The binder is modelled against a surface of the protein with UniProt accession B1L550 formed by helical residues, a strand and nearby loops, where aliphatic side chains lie among many charged ones. All structures and binding effects described here are computed, not measured.

Target sequence: MRLPEELLERARDIHSEAPSHRIKLDRVGSFGLKVPVEFKGFLLLAEADVWVSLPEGRRGVDLSRQVEAIYELSNPPKDPFSLCREAAISLLEKLNYADSSGVSIRFDAPLQDGESLKYYGVEISSIASDEIINKIRVEILGMTACPCTAELIRAYKSSEIAATHTQRSLGILEVSTKAEHPDPDKLASIIERAMSSPLRTYTKRPDEGGLVIRSLSNARLAEDVVREMIHLFLEEFGHLPEDTHILAAVRSMESVHMHDIYAERSFSLDEIRKEISSH

Starting sequence of the 94-residue minibinder: GEIRVTVEIEKDGKRIKFEYTFTSPEELEKALKEIERIIRRKGADRVRITVEASSEEEAERLADELRELAERLGYDEIEVTREGNRFTVEAERE

Each variant is made from, and compared with, the template, meaning the best design so far. The first template is the starting design, which cannot be placed reliably on the target.

## Variant 1

K17R changes the binder's second strand and A31I its first helix; neither original residue has assignable contacts. The pair is annotated as affinity-reducing in the prediction. The binding mode stays uncertain, so contacts offer no explanation, and the template stands.

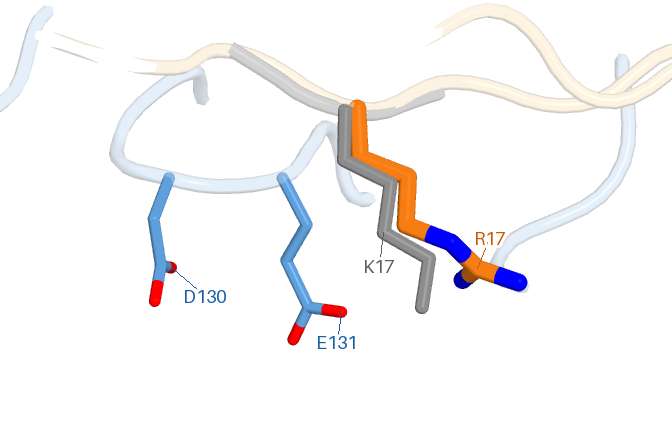
K17R near target Asp130 and Glu131, with the old side chain gray, the new one orange and target residues blue. These views use one predicted model apiece and draw its polar contacts as dashes; the description keeps to bonds found in a majority of the models.

## Variant 2

K17R is paired with E27Y in the first helix, again without known contacts for the old residues. Relative to the template, predicted binding deteriorates. No dependable placement emerges to show why, and the pair is dropped.

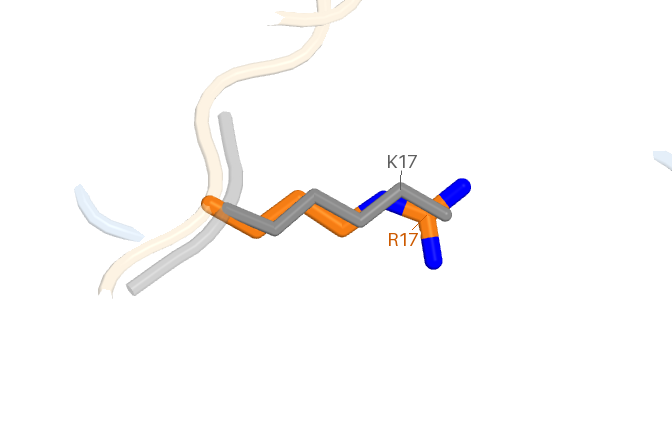
K17R, with the old binder overlaid on the new pose and no target residue close enough to draw.

## Variant 3

K17R comes with E19I on the same strand, where the old residues have no defined partners. All told, this variant is predicted to bind the target more strongly, and it becomes the template. Binder Arg17 forms a backbone-to-backbone hydrogen bond with target Asp130, and Ile19 rests against target Lys178. Isoleucine favors strand geometry and may help align this edge, although neither change is tested alone.

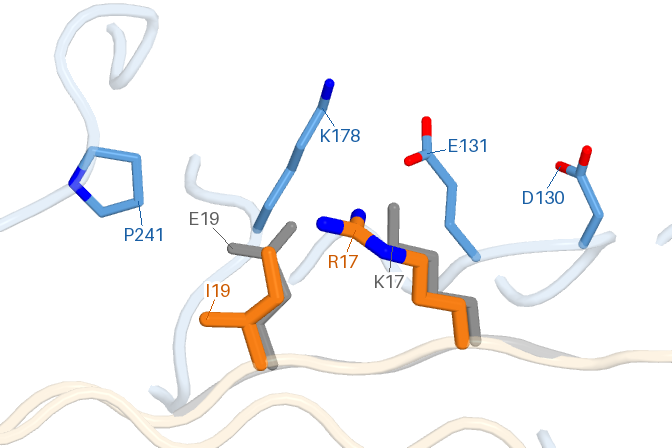
K17R and E19I with target Asp130, Glu131, Lys178 and Pro241.

## Variant 4

Y20R and T21N alter two second-strand residues that meet target Glu180, Tyr20 by packing and Thr21 by a backbone hydrogen bond. As far as predicted binding goes, the pair is detrimental and is discarded. The binder's position becomes uncertain, perhaps because replacing two good strand formers unsettles the binding edge.

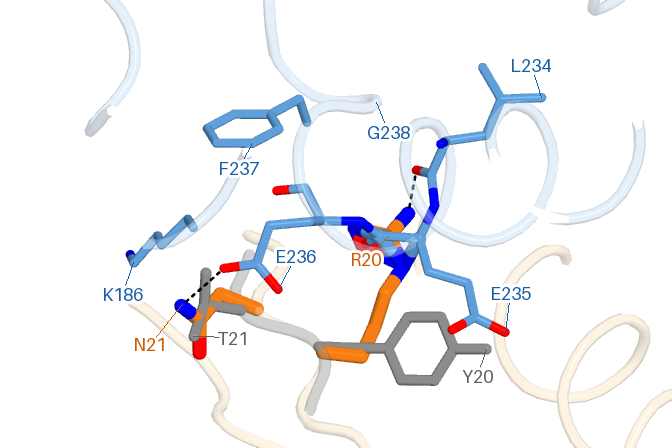
Y20R and T21N, with the old binder overlaid on the new pose, near target Lys186 and Leu234 through Gly238.

## Variant 5

I19E restores glutamate where isoleucine touches target Lys178, and K42Y replaces a first-helix lysine that only grazes target Glu93. With these changes, the binder is predicted to hold the target far more tightly. The template now carries K17R and K42Y.

Glu19 still meets target Lys178, while Tyr42 lies against target Ile89 and Glu93. Binder Ile16 and Phe18 gain contacts with target Leu92 and Ile89, respectively. The new ring plausibly completes a hydrophobic cluster, though its contribution is not separated from the reversion's.

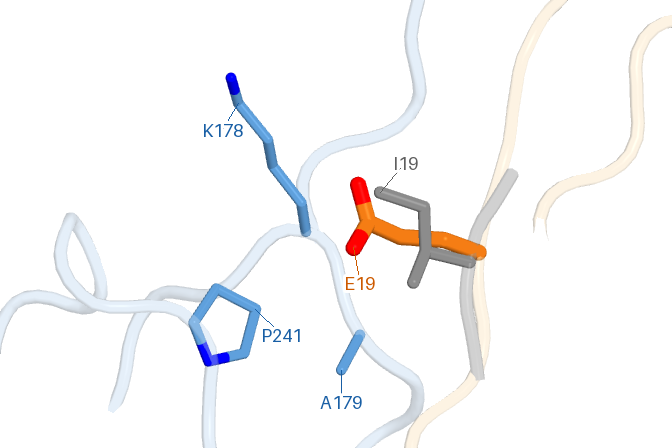
I19E with target Lys178, Ala179 and Pro241.

## Variant 6

Y42F removes the hydroxyl from the ring covering target Ile89 and Glu93. The computed annotation is roughly affinity-neutral, so tyrosine stays. Phe42 keeps both contacts, suggesting that the hydroxyl is dispensable. Elsewhere, binder Lys14 gains contacts with target Leu92 and Asn96, while Arg41 loses a salt bridge to target Glu72.

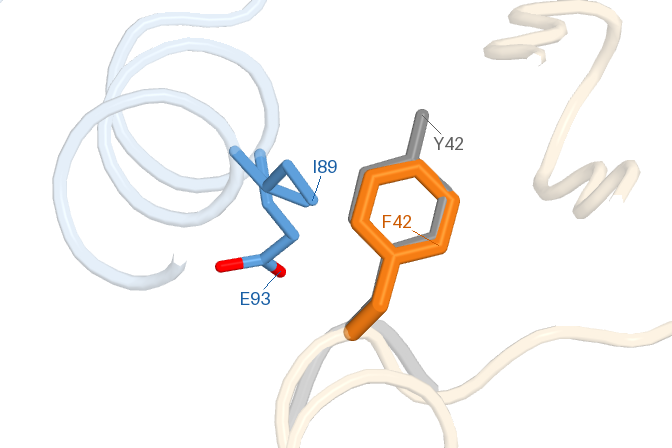
Y42F with target Ile89 and Glu93.

## Variant 7

Y42L substitutes an aliphatic side chain for the same ring over target Ile89 and Glu93. Compared with the template, modelled binding deteriorates sharply, and the change is rejected. Leucine still touches both residues, but binder Lys11 loses its salt bridge to target Glu93. A broad, flat ring may support this region better than a smaller, branched group.

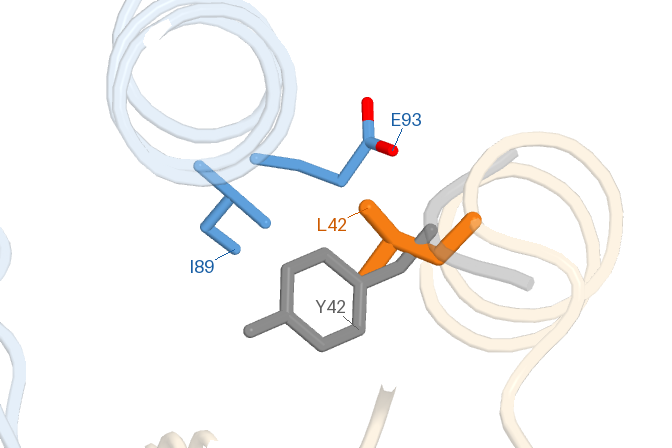
Y42L with target Ile89 and Glu93.

## Variant 8

V47I enlarges a third-strand residue that has no consistent contact with the target. Overall, the variant is expected to bind about as well as the template and is not kept. Ile47 also makes no lasting contact. Salt bridges from binder Lys30 to target Asp79 and binder Arg41 to target Glu72 disappear, suggesting that they contribute little.

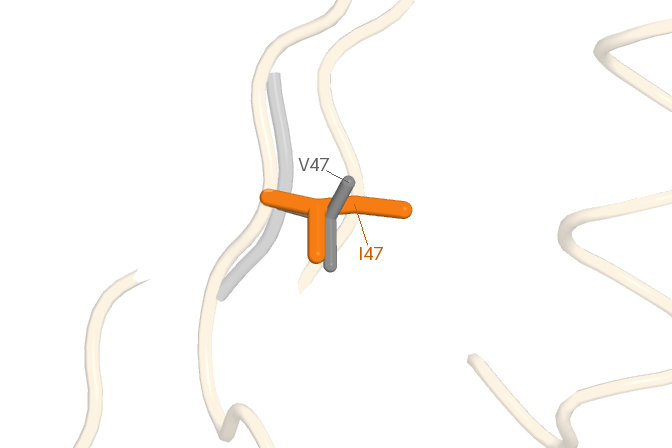
V47I, with no target residue near enough to draw.

## Variant 9

K14R, E19M and A31Y are combined. On the second strand, Lys14 hydrogen-bonds to the backbone of target Asn96 and Glu19 touches target Lys178; helical Ala31 has no regular partner. For predicted binding, the combination is beneficial, and all three changes enter the template.

Arg14 hydrogen-bonds to the backbones of target Leu92, Asn96 and Ala98 and leans on Leu92. Met19 spans target Lys178, Ala179 and Pro241. Target Glu180 gains packing from Tyr31 and a hydrogen bond from Thr21, but loses contact with Tyr20. Arginine's multiple donors, methionine's flexible nonpolar chain and the added ring could each contribute.

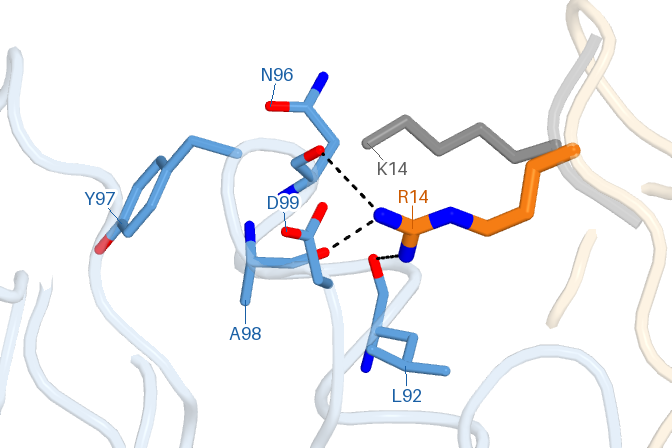
K14R with target Leu92 and Asn96 through Asp99.

## Variant 10

T21V replaces the threonine that hydrogen-bonds to target Glu180 through both backbone and side chain, and R41L replaces a first-helix arginine lying against target Leu73. Once both are made, the binder is predicted to bind far more loosely, so the template is retained. No reliable complex remains, leaving the cause unresolved.

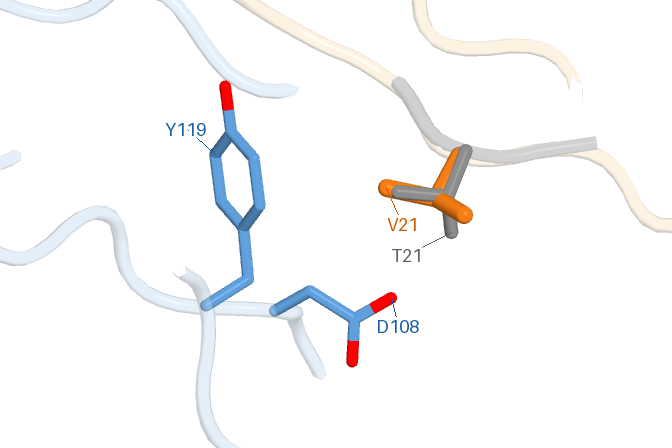
T21V, with the old binder overlaid on the new pose, near target Asp108 and Tyr119.

## Variant 11

F18L removes a second-strand ring that contacts target Ile89 and Ile132, while R41H shortens the residue touching target Leu73. The prediction marks the pair as strongly affinity-reducing, and it is discarded. The binder again lacks a defined position. Lost aromatic packing is a plausible cause, but the histidine may also matter.

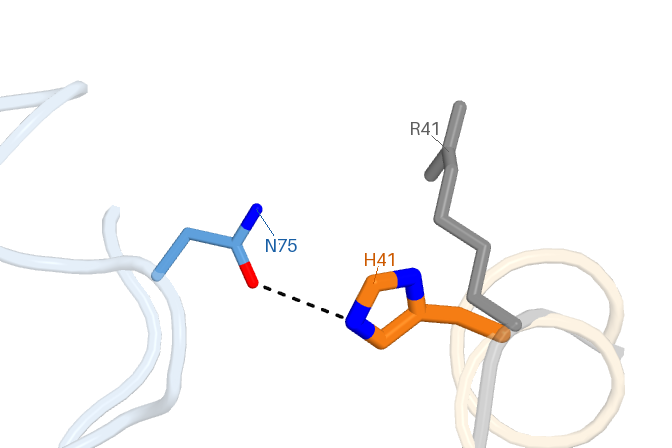
R41H, with the old binder overlaid on the new pose, near target Asn75.

## Variant 12

T21V alone removes the hydroxyl that bonds to target Glu180. Relative to the template, predicted binding persists essentially unchanged, and threonine stays. Val21 keeps the backbone bond and touches target Ala179 and His239. Target Glu180 gains a backbone bond with Met19 and packing from Tyr20, but lies near the like-charged binder Glu27, and the binder's Lys30 salt bridge is lost. These effects may cancel. T21V by itself therefore does not account for variant 10.

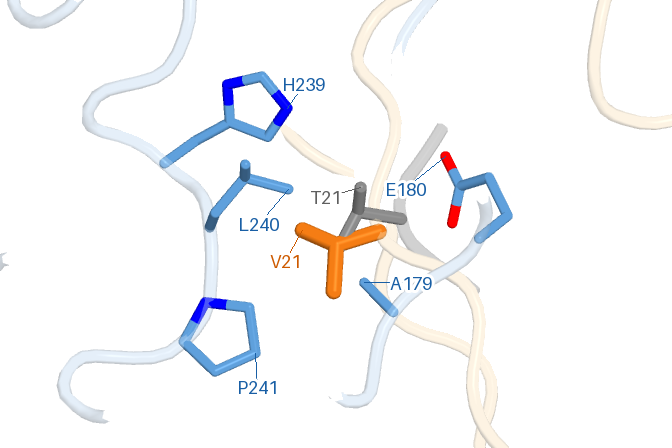
T21V with target Ala179, Glu180 and His239 through Pro241.

## Variant 13

R41L and Y42W change helical neighbors, the first touching target Leu73 and the second target Ile89 and Glu93. On balance, the variant is predicted to bind much like the template, which is kept. Leu41 meets target Glu86, and Trp42 adds target Leu92 to the ring's partners, while binder Arg14 and Ile16 exchange some contacts. The larger ring might offset a cost of R41L, but neither change is isolated.

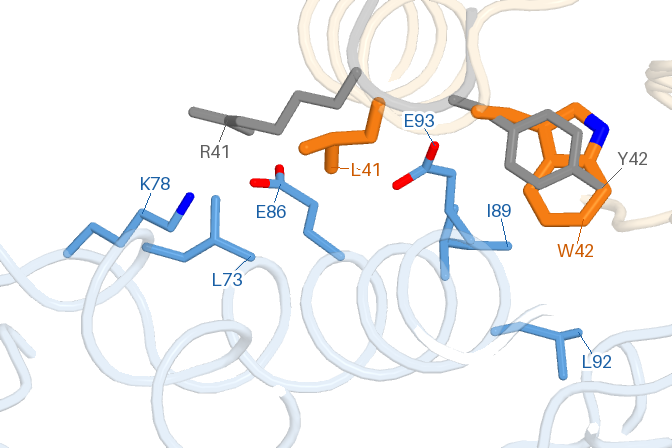
R41L and Y42W with target Leu73, Lys78, Glu86, Ile89, Leu92 and Glu93.

## Variant 14

T21V and Y42W replace the threonine bonded to target Glu180 and the tyrosine over target Ile89 and Glu93. In terms of modelled binding, the pair is slightly detrimental and is not adopted. Val21 and Trp42 make the contacts seen in variants 12 and 13. Binder Glu27 again approaches target Glu180, and Lys11 loses its salt bridge to target Glu93, which may tip the balance.

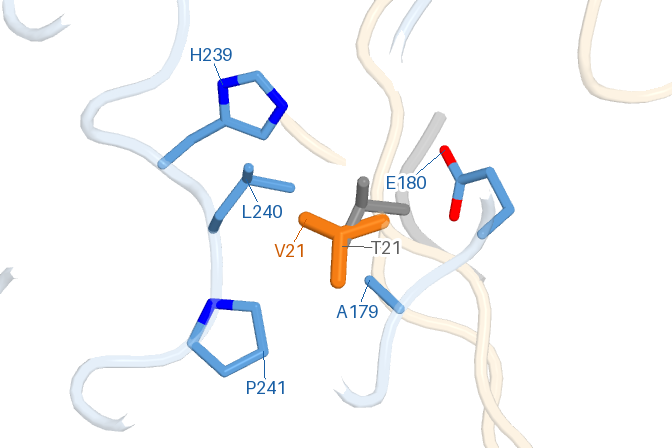
T21V with target Ala179, Glu180, His239, Leu240 and Pro241.

## What the predictions favor

The best design is variant 9, carrying K14R, K17R, E19M, A31Y and K42Y. It has a confidently modelled interface and far better predicted binding than the start.

Final sequence: GEIRVTVEIEKDGRRIRFMYTFTSPEELEKYLKEIERIIRRYGADRVRITVEASSEEEAERLADELRELAERLGYDEIEVTREGNRFTVEAERE

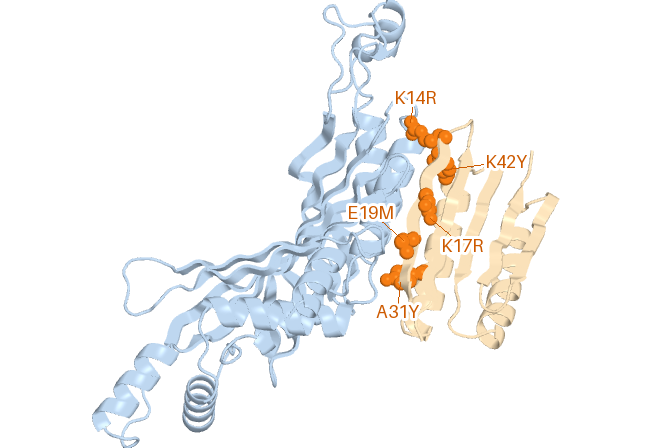
The final complex, with the target pale blue, the binder pale orange and side chains that differ from the start as orange spheres.

The predictions favor a binder strand that pairs with the backbone of target Asp130 and Ile132, here through Arg17. Beside it, binder Ile16, Phe18, Ile38 and Tyr42 cover the nonpolar patch of target Ile89, Leu92 and Ile132. Position 42 favors an aromatic ring: phenylalanine matches tyrosine, and tryptophan, tried only in pairs, brings no gain.

At the margins, the favored combination has Arg14 donating hydrogen bonds to the target backbone, Met19 reaching target Pro241 and Tyr31 against target Glu180. Position 21 accepts threonine or valine, both of which keep the backbone bond to that glutamate. Binder Lys11, Glu34 and Arg37 complement the charges of target Glu93, Arg85 and Glu86, respectively, though none is varied directly.

The predictions argue against leucine at position 42 and against the pairs Y20R with T21N, T21V with R41L, and F18L with R41H, each of which leaves the binder without a reliable placement.